The target was a secreted protein from Amycolatopsis: MTATAAIASGAALAFAGTASATTEGPQEPLTICAKGDYDTFAVFPDRGGLATANVEAGTCLPFEFGDSGAVEEIEVYGYVEPKGSAGAPTTFHVATGHWRASKGGTVNAFGTIEQNDATFPLL

The starting design was an 88-residue minibinder: GLDPLRGVLTATYTDPDDPDKTKTETTFKYVFAPEPDRPTRQILATVNGITFLVEVTRDDDGNLTATVKATKNGKEIDATATVTELDN

Predicted complex (target, then binder):
């Protein structure tokens, strides 16, 4: 067990529905790749609606979630920038899939704002 | 559903390669601030292989406040974070 196991219970972050853990063993990140023409984010309904920060189109970002073996949902979304003016972006749903923190893997969002999909890691 | 707004997440953390130093990193573009029907919002960010779990709350004065837990390779890193809402 690493030195962080006693902290991993989320005591310092005491968030309702938060899934944050430092655990024994190597971390298997969940990597979110924005391979479409849109910036991407993900939401984790089983973790209190936790949302990732922006994954810029053309990039991949790894996230550490600890080692839970539970199968959980992940919702993948894209952003639409308002044209030619300042304003809040809007979002659209790409796909919903499943993953495990203990296995991690890669989520790929692809396509265009008009025609899109995602792939999810093997469970 | 989701109502993103433009914002800046700034994290200050101990450099994992040099424990005597701190680093400050800024990510921006979209944040999910708390709304009246969702008073607490959790944001997951990553910089330099460090995962930041940020909890954002809007206080009674309307200011955003944040707490953070940061990890790299399963090890917790000392960190603080702020979230700032932009007018755009």
């Amino acid at each position: 067990m690493t030195a962080t196991a006693a902290i991993a219970s989320g005591a310092a972050l005491a968030f309702a529905g938060t899934a944050s853990a430092t655990t024994e063993g190597p971390q298997e990140p969940l990597t979110i790749c924005a391979k479409g023409d849109y910036d991407t984010f993900a939401v984790f309904p089983d973790r209190g609606g936790l949302a990732t920060a922006n994954v810029e189109a053309g990039t991949c970002l790894p996230f550490e979630f600890g080692d839970s073996g539970a199968v959980e949902e992940i919702e993948v979304y894209g952003y639409v920038e308002p044209k030619g003016s300042a304003g809040a972006p809007t979002t659209f749903h790409v796909a919903t899939g499943h993953w495990r923190a203990s296995k991690g893997g890669t989520v790929n969002a692809f396509g265009t704002i008009e025609q899109n999909d995602a792939t999810f890691p093997l469970l | 559903g989701l109502d993103p707004l433009r914002g800046v997440l700034t994290a200050t953390y101990t450099d994992p390669d040099d424990p005597d130093k701190t680093k400050t990193e800024t990510t921006f573009k979209y944040v999910f601030a708390p709304e009246p029907d969702r008073p607490t919002r959790q944001i997951l960010a990553t910089v330099n292989g460090i995962t930041f779990l940020v909890e954002v709350t809007r206080d009674d004065d309307g200011n955003l406040t944040a707490t953070v837990k940061a990890t790299k390779n399963g090890k917790e890193i000392d960190a603080t974070a702020t979230v700032t809402e932009l007018d755009n």

The site lay across several target strands and their adjoining loops. Binder strand 3 paired its backbone with target Ala51 and Ala53, placing binder Leu44 against target Leu50, Thr52, Phe63 and Phe65. Binder strand 2 and the N-terminal loop covered an aromatic patch formed by target Phe41, Tyr77 and Tyr79, while binder Arg6 and Lys29 made salt bridges to target Glu81. Nothing was measured experimentally; all structures and effects on binding were computed.

## Candidate 1: Ile43Glu and Asn73Asp

The predicted affinity of the Ile43Glu/Asn73Asp variant came out far behind that of the starting design. Binder Ile43, on strand 3, had rested against target Ala53, and the loop backbone at binder Asn73 had hydrogen-bonded to target Glu64. The variant could not be placed reliably. A charge at a nonpolar contact or repulsion from Glu64 may have been responsible.

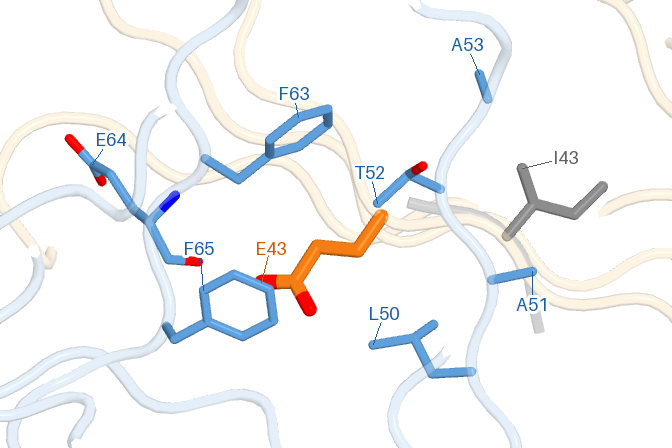
Ile43Glu overlaid on the earlier pose, with the old side chain gray, the new one orange and target residues, including Ala53, blue. Dashes in these pictures mark polar contacts in a single prediction; the text counts only contacts that most of the models share.

## Candidate 2: Arg41Phe and Leu53Asp

The Arg41Phe/Leu53Asp variant was set against the starting design, and its modelled binding was far inferior. Binder Arg41 had only grazed target Gly49, whereas binder Leu53, on strand 4, had packed against target Phe15, Thr18 and Leu50. No dependable pose emerged. Aspartate would suit that largely nonpolar setting poorly, although its effect was not isolated.

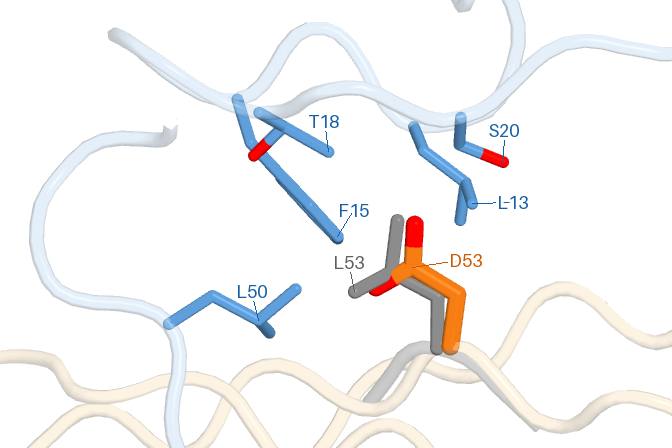
Leu53Asp overlaid on the earlier pose, near target Phe15, Thr18 and Leu50.

## Candidate 3: Tyr30Lys and Glu76Arg

With Tyr30Lys and Glu76Arg in place, the binder was predicted to underperform the starting design severely. Binder Tyr30, on strand 2, had lain against target Tyr79 and Pro89 and hydrogen-bonded to Glu81, while binder Glu76 had scarcely reached the target. The variant's placement was uncertain, but loss of the aromatic ring plausibly contributed.

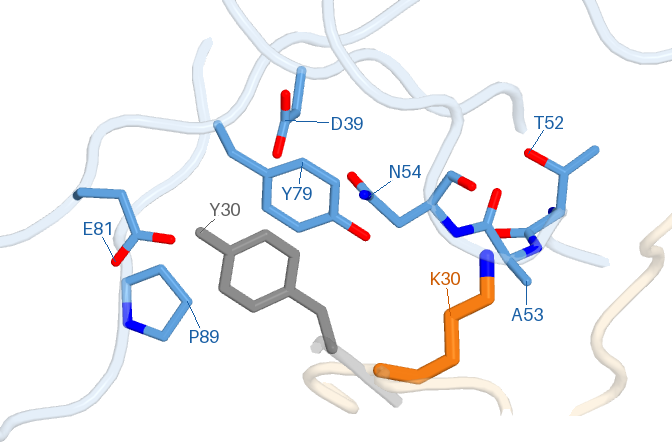
Tyr30Lys overlaid on the earlier pose, near target Tyr79, Glu81 and Pro89.

## Candidate 4: Pro4Ser and Leu44Trp

The computed affinity of the Pro4Ser/Leu44Trp variant fell far behind that of the starting design. Binder Pro4 had contacted target Tyr79, Pro89 and Thr91, and binder Leu44 had occupied the hydrophobic patch beside the paired strands. No convincing complex was obtained. Tryptophan may have been too bulky, and serine may have sacrificed proline's packing and rigidity.

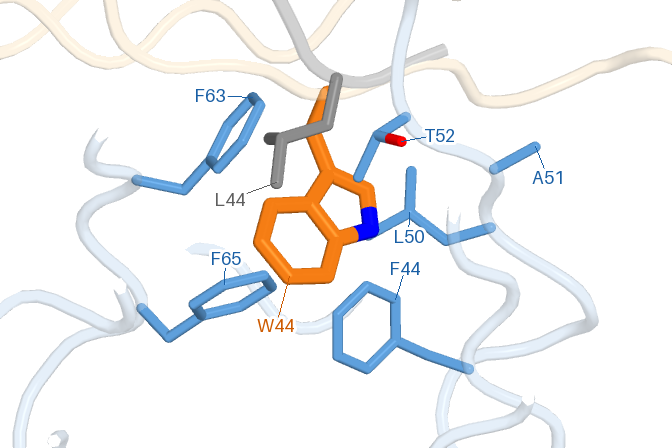
Leu44Trp overlaid on the earlier pose, among target Leu50, Phe63 and Phe65.

## Candidate 5: Val31Met and Ala33Met

The Val31Met/Ala33Met variant was compared with the starting design, and its predicted binding was superior. Neither original residue had made a steady target contact. Binder Met31, on strand 2, now reached target Phe41, Asn54 and Tyr79, and binder Met33, in the following loop, reached target Tyr77 and Thr91. Long, flexible, sulfur-containing side chains pack well against aromatic rings, which probably helped the pair.

The pose also shifted. Binder Arg6 gained a hydrogen bond to target Tyr79, binder Phe28 met target Ala53, and binder Lys29 formed a backbone hydrogen bond with target Asn54, while binder Leu2 and Pro4 lost some packing. Both mutations were carried forward.

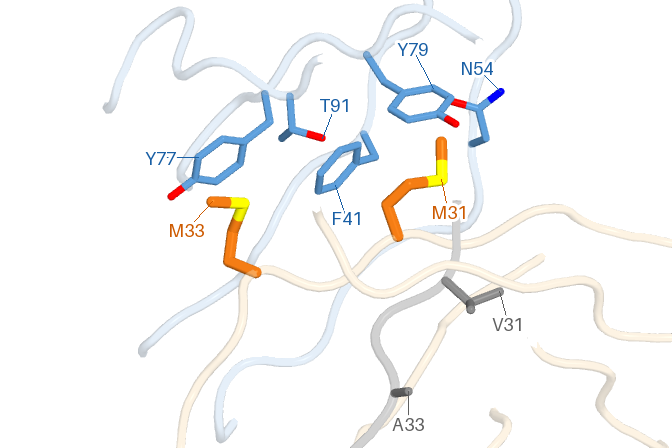
Val31Met and Ala33Met near target Phe41, Tyr77 and Tyr79, with the earlier binder overlaid on the variant's pose.

## Candidate 6: Leu9Val and Ile43Val

With Leu9Val and Ile43Val in place, the binder was predicted to outperform the best design so far. Binder position 9, on strand 1, had no steady target contact before or after, and Val43 touched target Ala53 as isoleucine had. In the shifted pose, binder Thr46 lost its packing against target Leu61 and Phe63. These contacts did not explain the gain. Both mutations were kept.

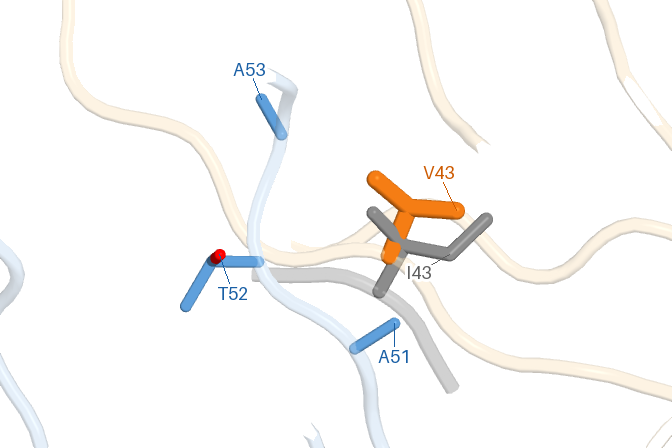
Ile43Val beside target Ala51, Thr52 and Ala53.

## Candidate 7: Thr46Asn

The modelled affinity of the Thr46Asn variant came out far behind that of the best design so far. On binder strand 3, asparagine preserved threonine's packing against target Pro62 and its hydrogen bond to that residue's backbone. The binder moved, however, separating its Met31 from target Asn54 and its Met33 from target Tyr77 and Thr91. These losses may have outweighed new packing by binder Leu2 and Phe32.

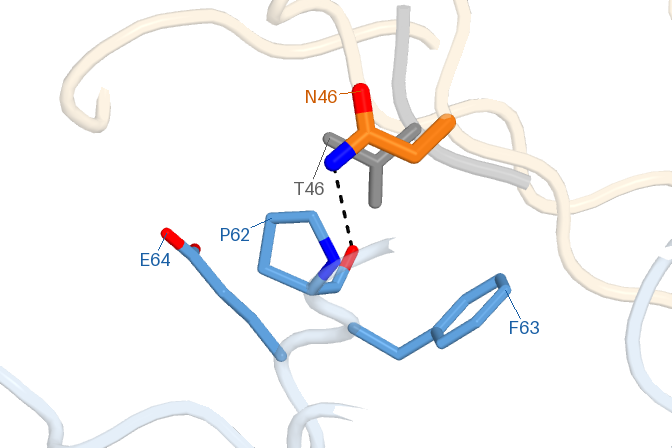
Thr46Asn beside target Pro62, Phe63 and Glu64.

## Candidate 8: Phe28Ile and Lys29Arg

The Phe28Ile/Lys29Arg variant was set against the best design so far, and its computed binding was far inferior. The binder adopted a different pose, in which Ile28 only brushed target Ala53, where phenylalanine had packed. Binder Arg29 formed salt bridges with target Asp39 and Glu81 but lacked lysine's packing and backbone hydrogen bond with target Asn54. Conserving the charge was apparently insufficient.

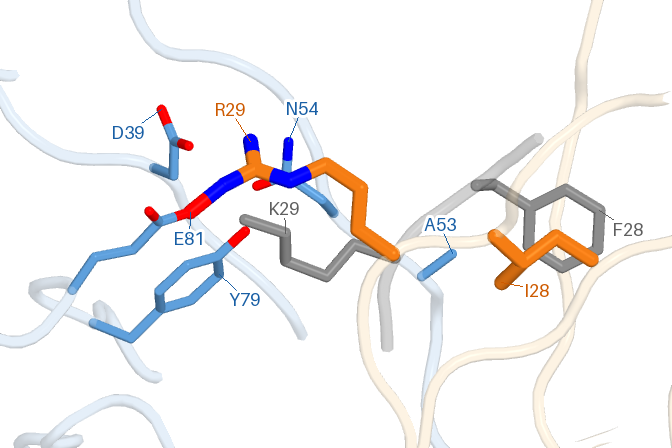
Phe28Ile and Lys29Arg near target Asp39, Ala53, Asn54 and Glu81.

## Candidate 9: Thr71Phe

With Thr71Phe in place, the binder was expected to underperform the best design so far. Binder Thr71, on strand 5, had leaned on target Phe15, but the larger phenylalanine found no lasting partner. Binder Leu53 met Phe15 in the shifted pose, seemingly without compensating.

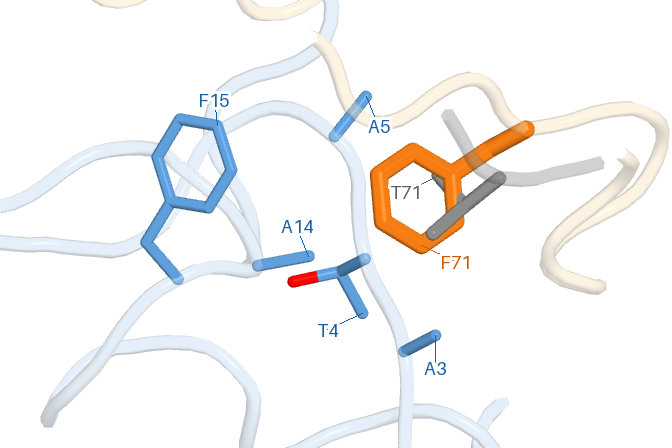
Thr71Phe near target Ala14 and Phe15.

## Candidate 10: Thr46Ser

The predicted affinity of the Thr46Ser variant fell far behind that of the best design so far. Serine kept the hydrogen bond to the target Pro62 backbone but packed against target Leu61 and Phe63 instead. As the pose shifted, binder Arg6 lost its hydrogen bond to target Tyr79, and binder Met31 left target Asn54 and Tyr79. Together with Thr46Asn, this suggested that threonine's branched shape helped position the whole binder.

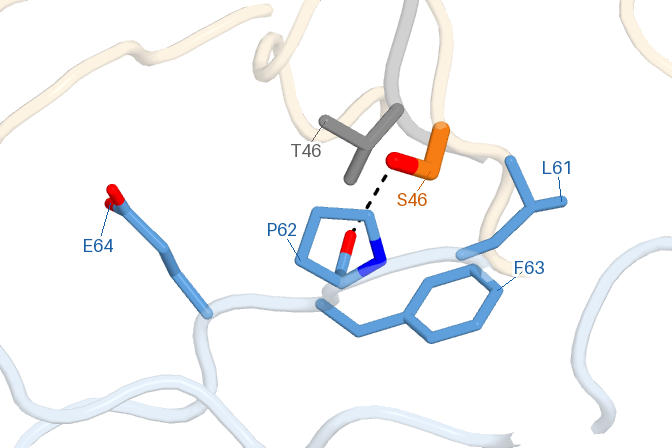
Thr46Ser beside target Leu61, Pro62 and Phe63.

## Candidate 11: Thr46Leu and Leu53Thr

The Thr46Leu/Leu53Thr variant was compared with the best design so far, and its modelled binding was far inferior. No reliable pose was found. Leucine lacked the hydroxyl with which binder Thr46 had presumably bonded to target Pro62. Binder Leu53 by then only skimmed the target, though its replacement could also have mattered.

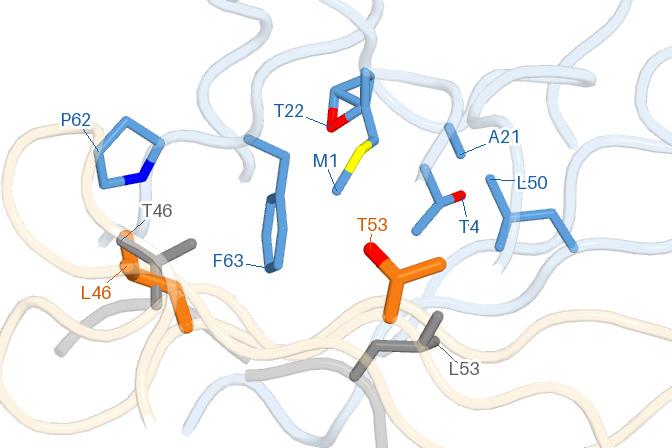
Thr46Leu and Leu53Thr near target Leu50, Pro62 and Phe63.

## Candidate 12: Lys29Tyr and Leu53Phe

With Lys29Tyr and Leu53Phe in place, the binder was predicted to underperform the best design so far by a wide margin. Its position on the target was unresolved. Tyrosine could not reproduce the salt bridge from binder Lys29 to target Glu81, and phenylalanine added bulk at a marginal contact near target Leu50. Either might have contributed.

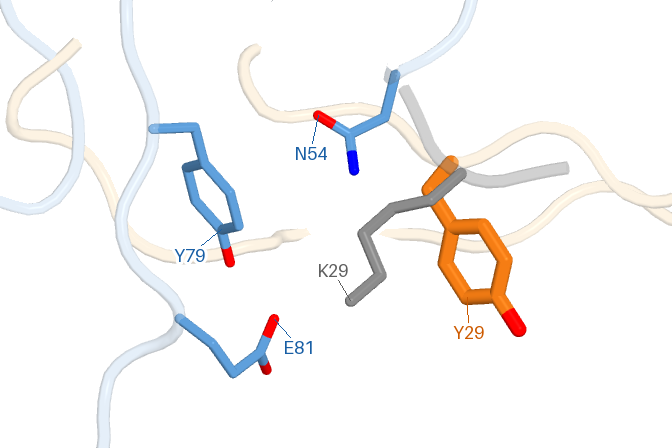
Lys29Tyr overlaid on the earlier pose, near target Asn54, Tyr79 and Glu81.

## Candidate 13: Arg38Ile and Glu76Lys

The computed affinity of the Arg38Ile/Glu76Lys variant came out behind that of the best design so far. Both positions lay in binder loops. Arg38 had hydrogen-bonded to the backbone of target Gly48, which an isoleucine side chain could not do. Position 76 had no steady target contact in either form, making the lost bond the likelier, though unproven, cause.

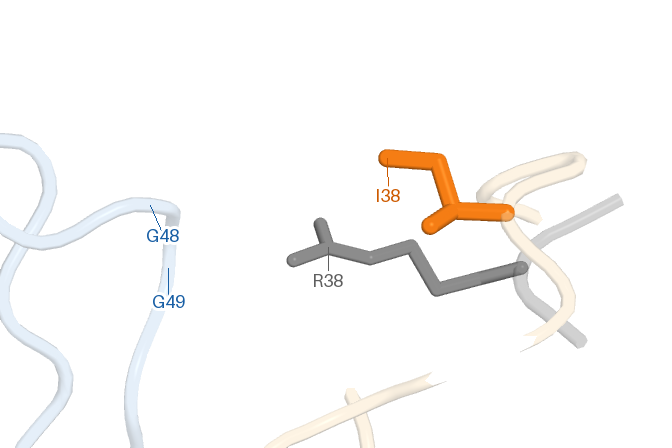
Arg38Ile beside target Gly48 and Gly49.

## Candidate 14: Met31Pro and Gln42Arg

The Met31Pro/Gln42Arg variant was set against the best design so far, and its predicted binding was far inferior. Binder Pro31 touched target Phe41 and Ala51 but lacked methionine's reach to Asn54 and Tyr79. Binder Arg42 kept the strand pairing and exchanged packing against target Leu50 for a hydrogen bond to the target Arg47 backbone. Despite new N-terminal packing, binder Arg6 lost its bonds to target Tyr79 and Glu81. Proline, which fits strands poorly, may have driven the rearrangement.

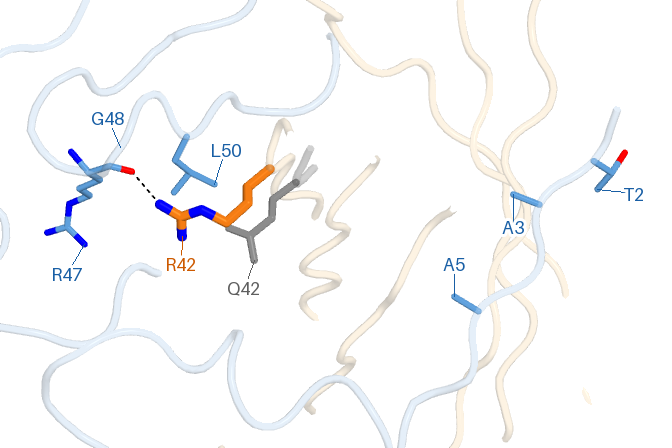
Gln42Arg near target Arg47, Gly48 and Leu50.

## Candidate 15: Lys29Leu

With Lys29Leu in place, the binder was expected to underperform the best design so far severely. No trustworthy pose remained. Leucine removed the charge that had paired with target Glu81, and this single mutation showed that binder Lys29 mattered in itself. Given the earlier arginine-containing candidate, lysine's shape may have counted alongside its charge.

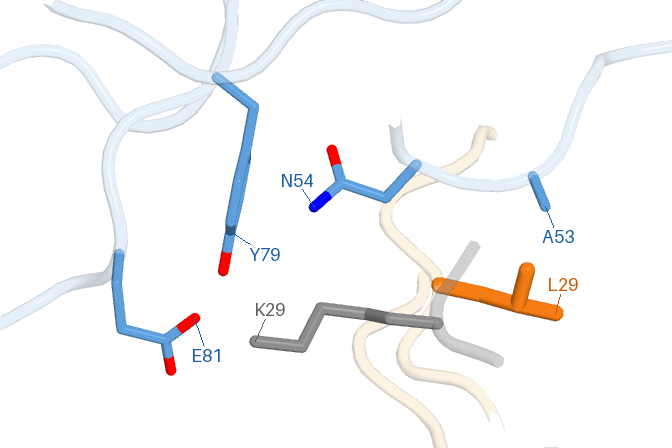
Lys29Leu overlaid on the earlier pose, near target Asn54, Tyr79 and Glu81.

## Candidate 16: Pro34Ser and Gln42Tyr

In modelled affinity, the Pro34Ser/Gln42Tyr variant came out about even with the best design so far. Binder loop position 34 made no steady target contact either way. Binder Tyr42 retained glutamine's packing against target Leu50 and backbone pairing with Ala51. It also reached target Phe15, as did binder Leu53 and Glu55, without evident benefit. Neither mutation was kept.

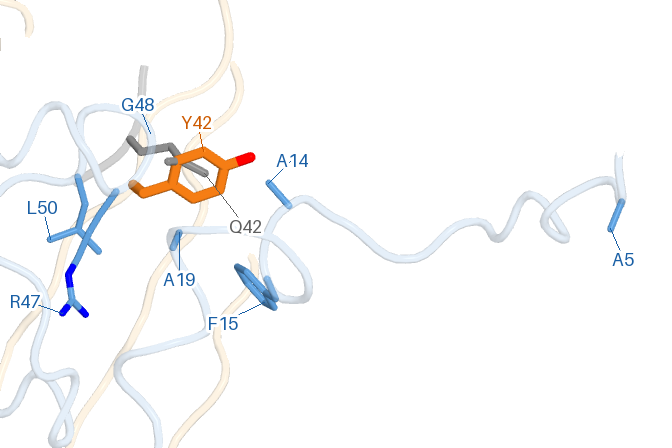
Gln42Tyr near target Phe15 and Leu50.

## Candidate 17: Tyr30Phe

The Tyr30Phe variant was compared with the best design so far, and its computed binding was superior. Binder Tyr30 no longer held its original target contacts, and phenylalanine made no steady ones either. The pose shifted, and binder Arg38 gained packing against target Gly48. Removing the hydroxyl may have acted indirectly, but the contacts left the mechanism unclear. The mutation was carried forward.

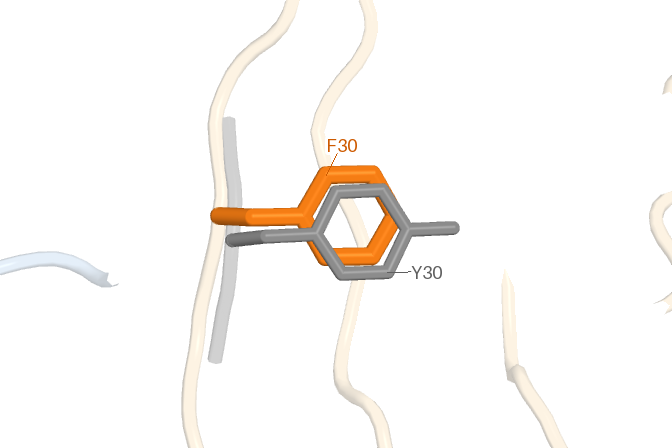
Tyr30Phe, with no target residue close enough to be drawn.

## Candidate 18: Leu44Phe

With Leu44Phe in place, the binder was predicted to underperform the best design so far. Phenylalanine preserved the packing against target Leu50, Phe63 and Phe65 and the backbone pairing with Ala51 and Ala53. Nearby binder Gln42 nevertheless lost contact with target Leu50, suggesting that the larger ring crowded this patch.

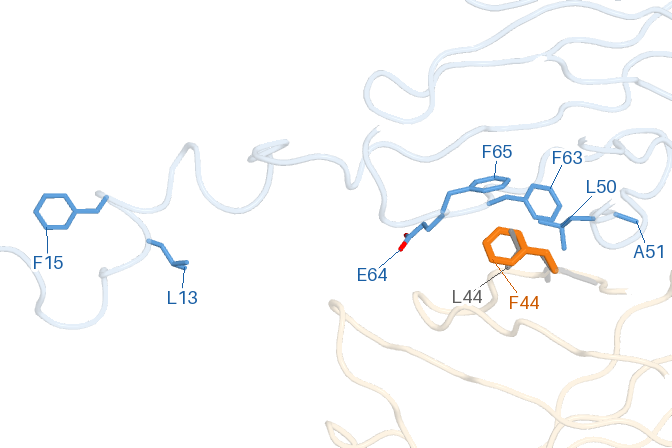
Leu44Phe among target Leu50, Phe63 and Phe65.

## Candidate 19: Lys69Arg and Glu76Thr

The predicted affinity of the Lys69Arg/Glu76Thr variant came out roughly level with that of the best design so far. Neither binder position, on strand 5 and in a loop respectively, engaged the target steadily before or after, consistent with the neutral result despite a shift in pose. The mutations were not retained.

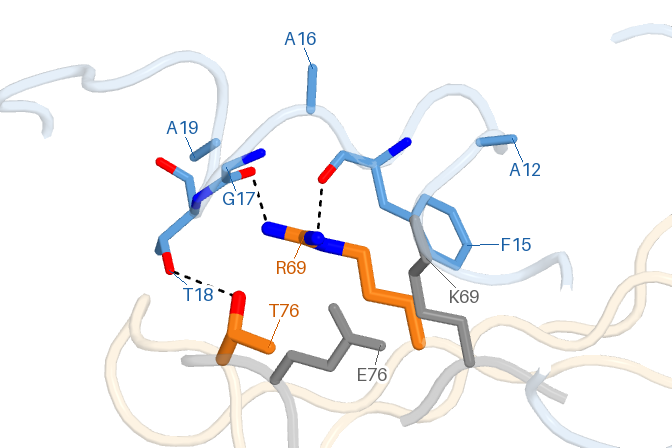
Lys69Arg and Glu76Thr, shown with target Phe15, Ala16 and Thr18.

## Final design and preferences of the site

The best design overall was candidate 17: GLDPLRGVVTATYTDPDDPDKTKTETTFKFMFMPEPDRPTRQVLATVNGITFLVEVTRDDDGNLTATVKATKNGKEIDATATVTELDN

It carried Leu9Val, Tyr30Phe, Val31Met, Ala33Met and Ile43Val. It was predicted to bind far better than the starting design, with a confidently modelled interface.

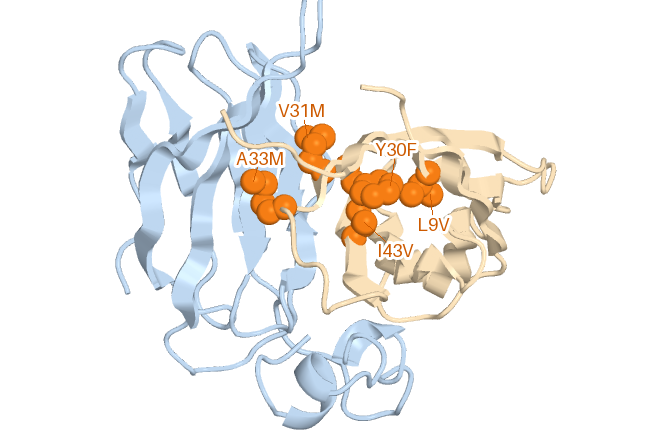
The final complex, with the target pale blue, the binder pale orange and side chains that differ from the start as orange spheres.

The predictions favored a binder that paired its backbone with target Ala51, Ala53 and Asn54 through positions 42, 44 and 29, with nonpolar packing on either side. Leucine at binder position 44 suited target Leu50, Phe63 and Phe65 better than phenylalanine did. Methionines at 31 and 33, introduced together, covered target Phe41, Tyr77 and Tyr79. The favored polar contacts ran from binder Lys29 and Arg6 to target Glu81, from binder Thr46 to the target Pro62 backbone and, less certainly, from binder Arg38 to target Gly48. Phenylalanine at binder position 30 and the valine pair at 9 and 43 were also preferred, for reasons the contacts did not reveal.

The predictions disfavored replacing binder Lys29 or Thr46, even with serine in the latter case, and placing phenylalanine at 44 or 71. Paired mutations also argued, more tentatively, against charges at binder positions 30, 43 and 53 and against proline at 31. Added contact with target Phe15 brought no computed advantage, and preserving the fit across both hydrophobic patches appeared to matter more.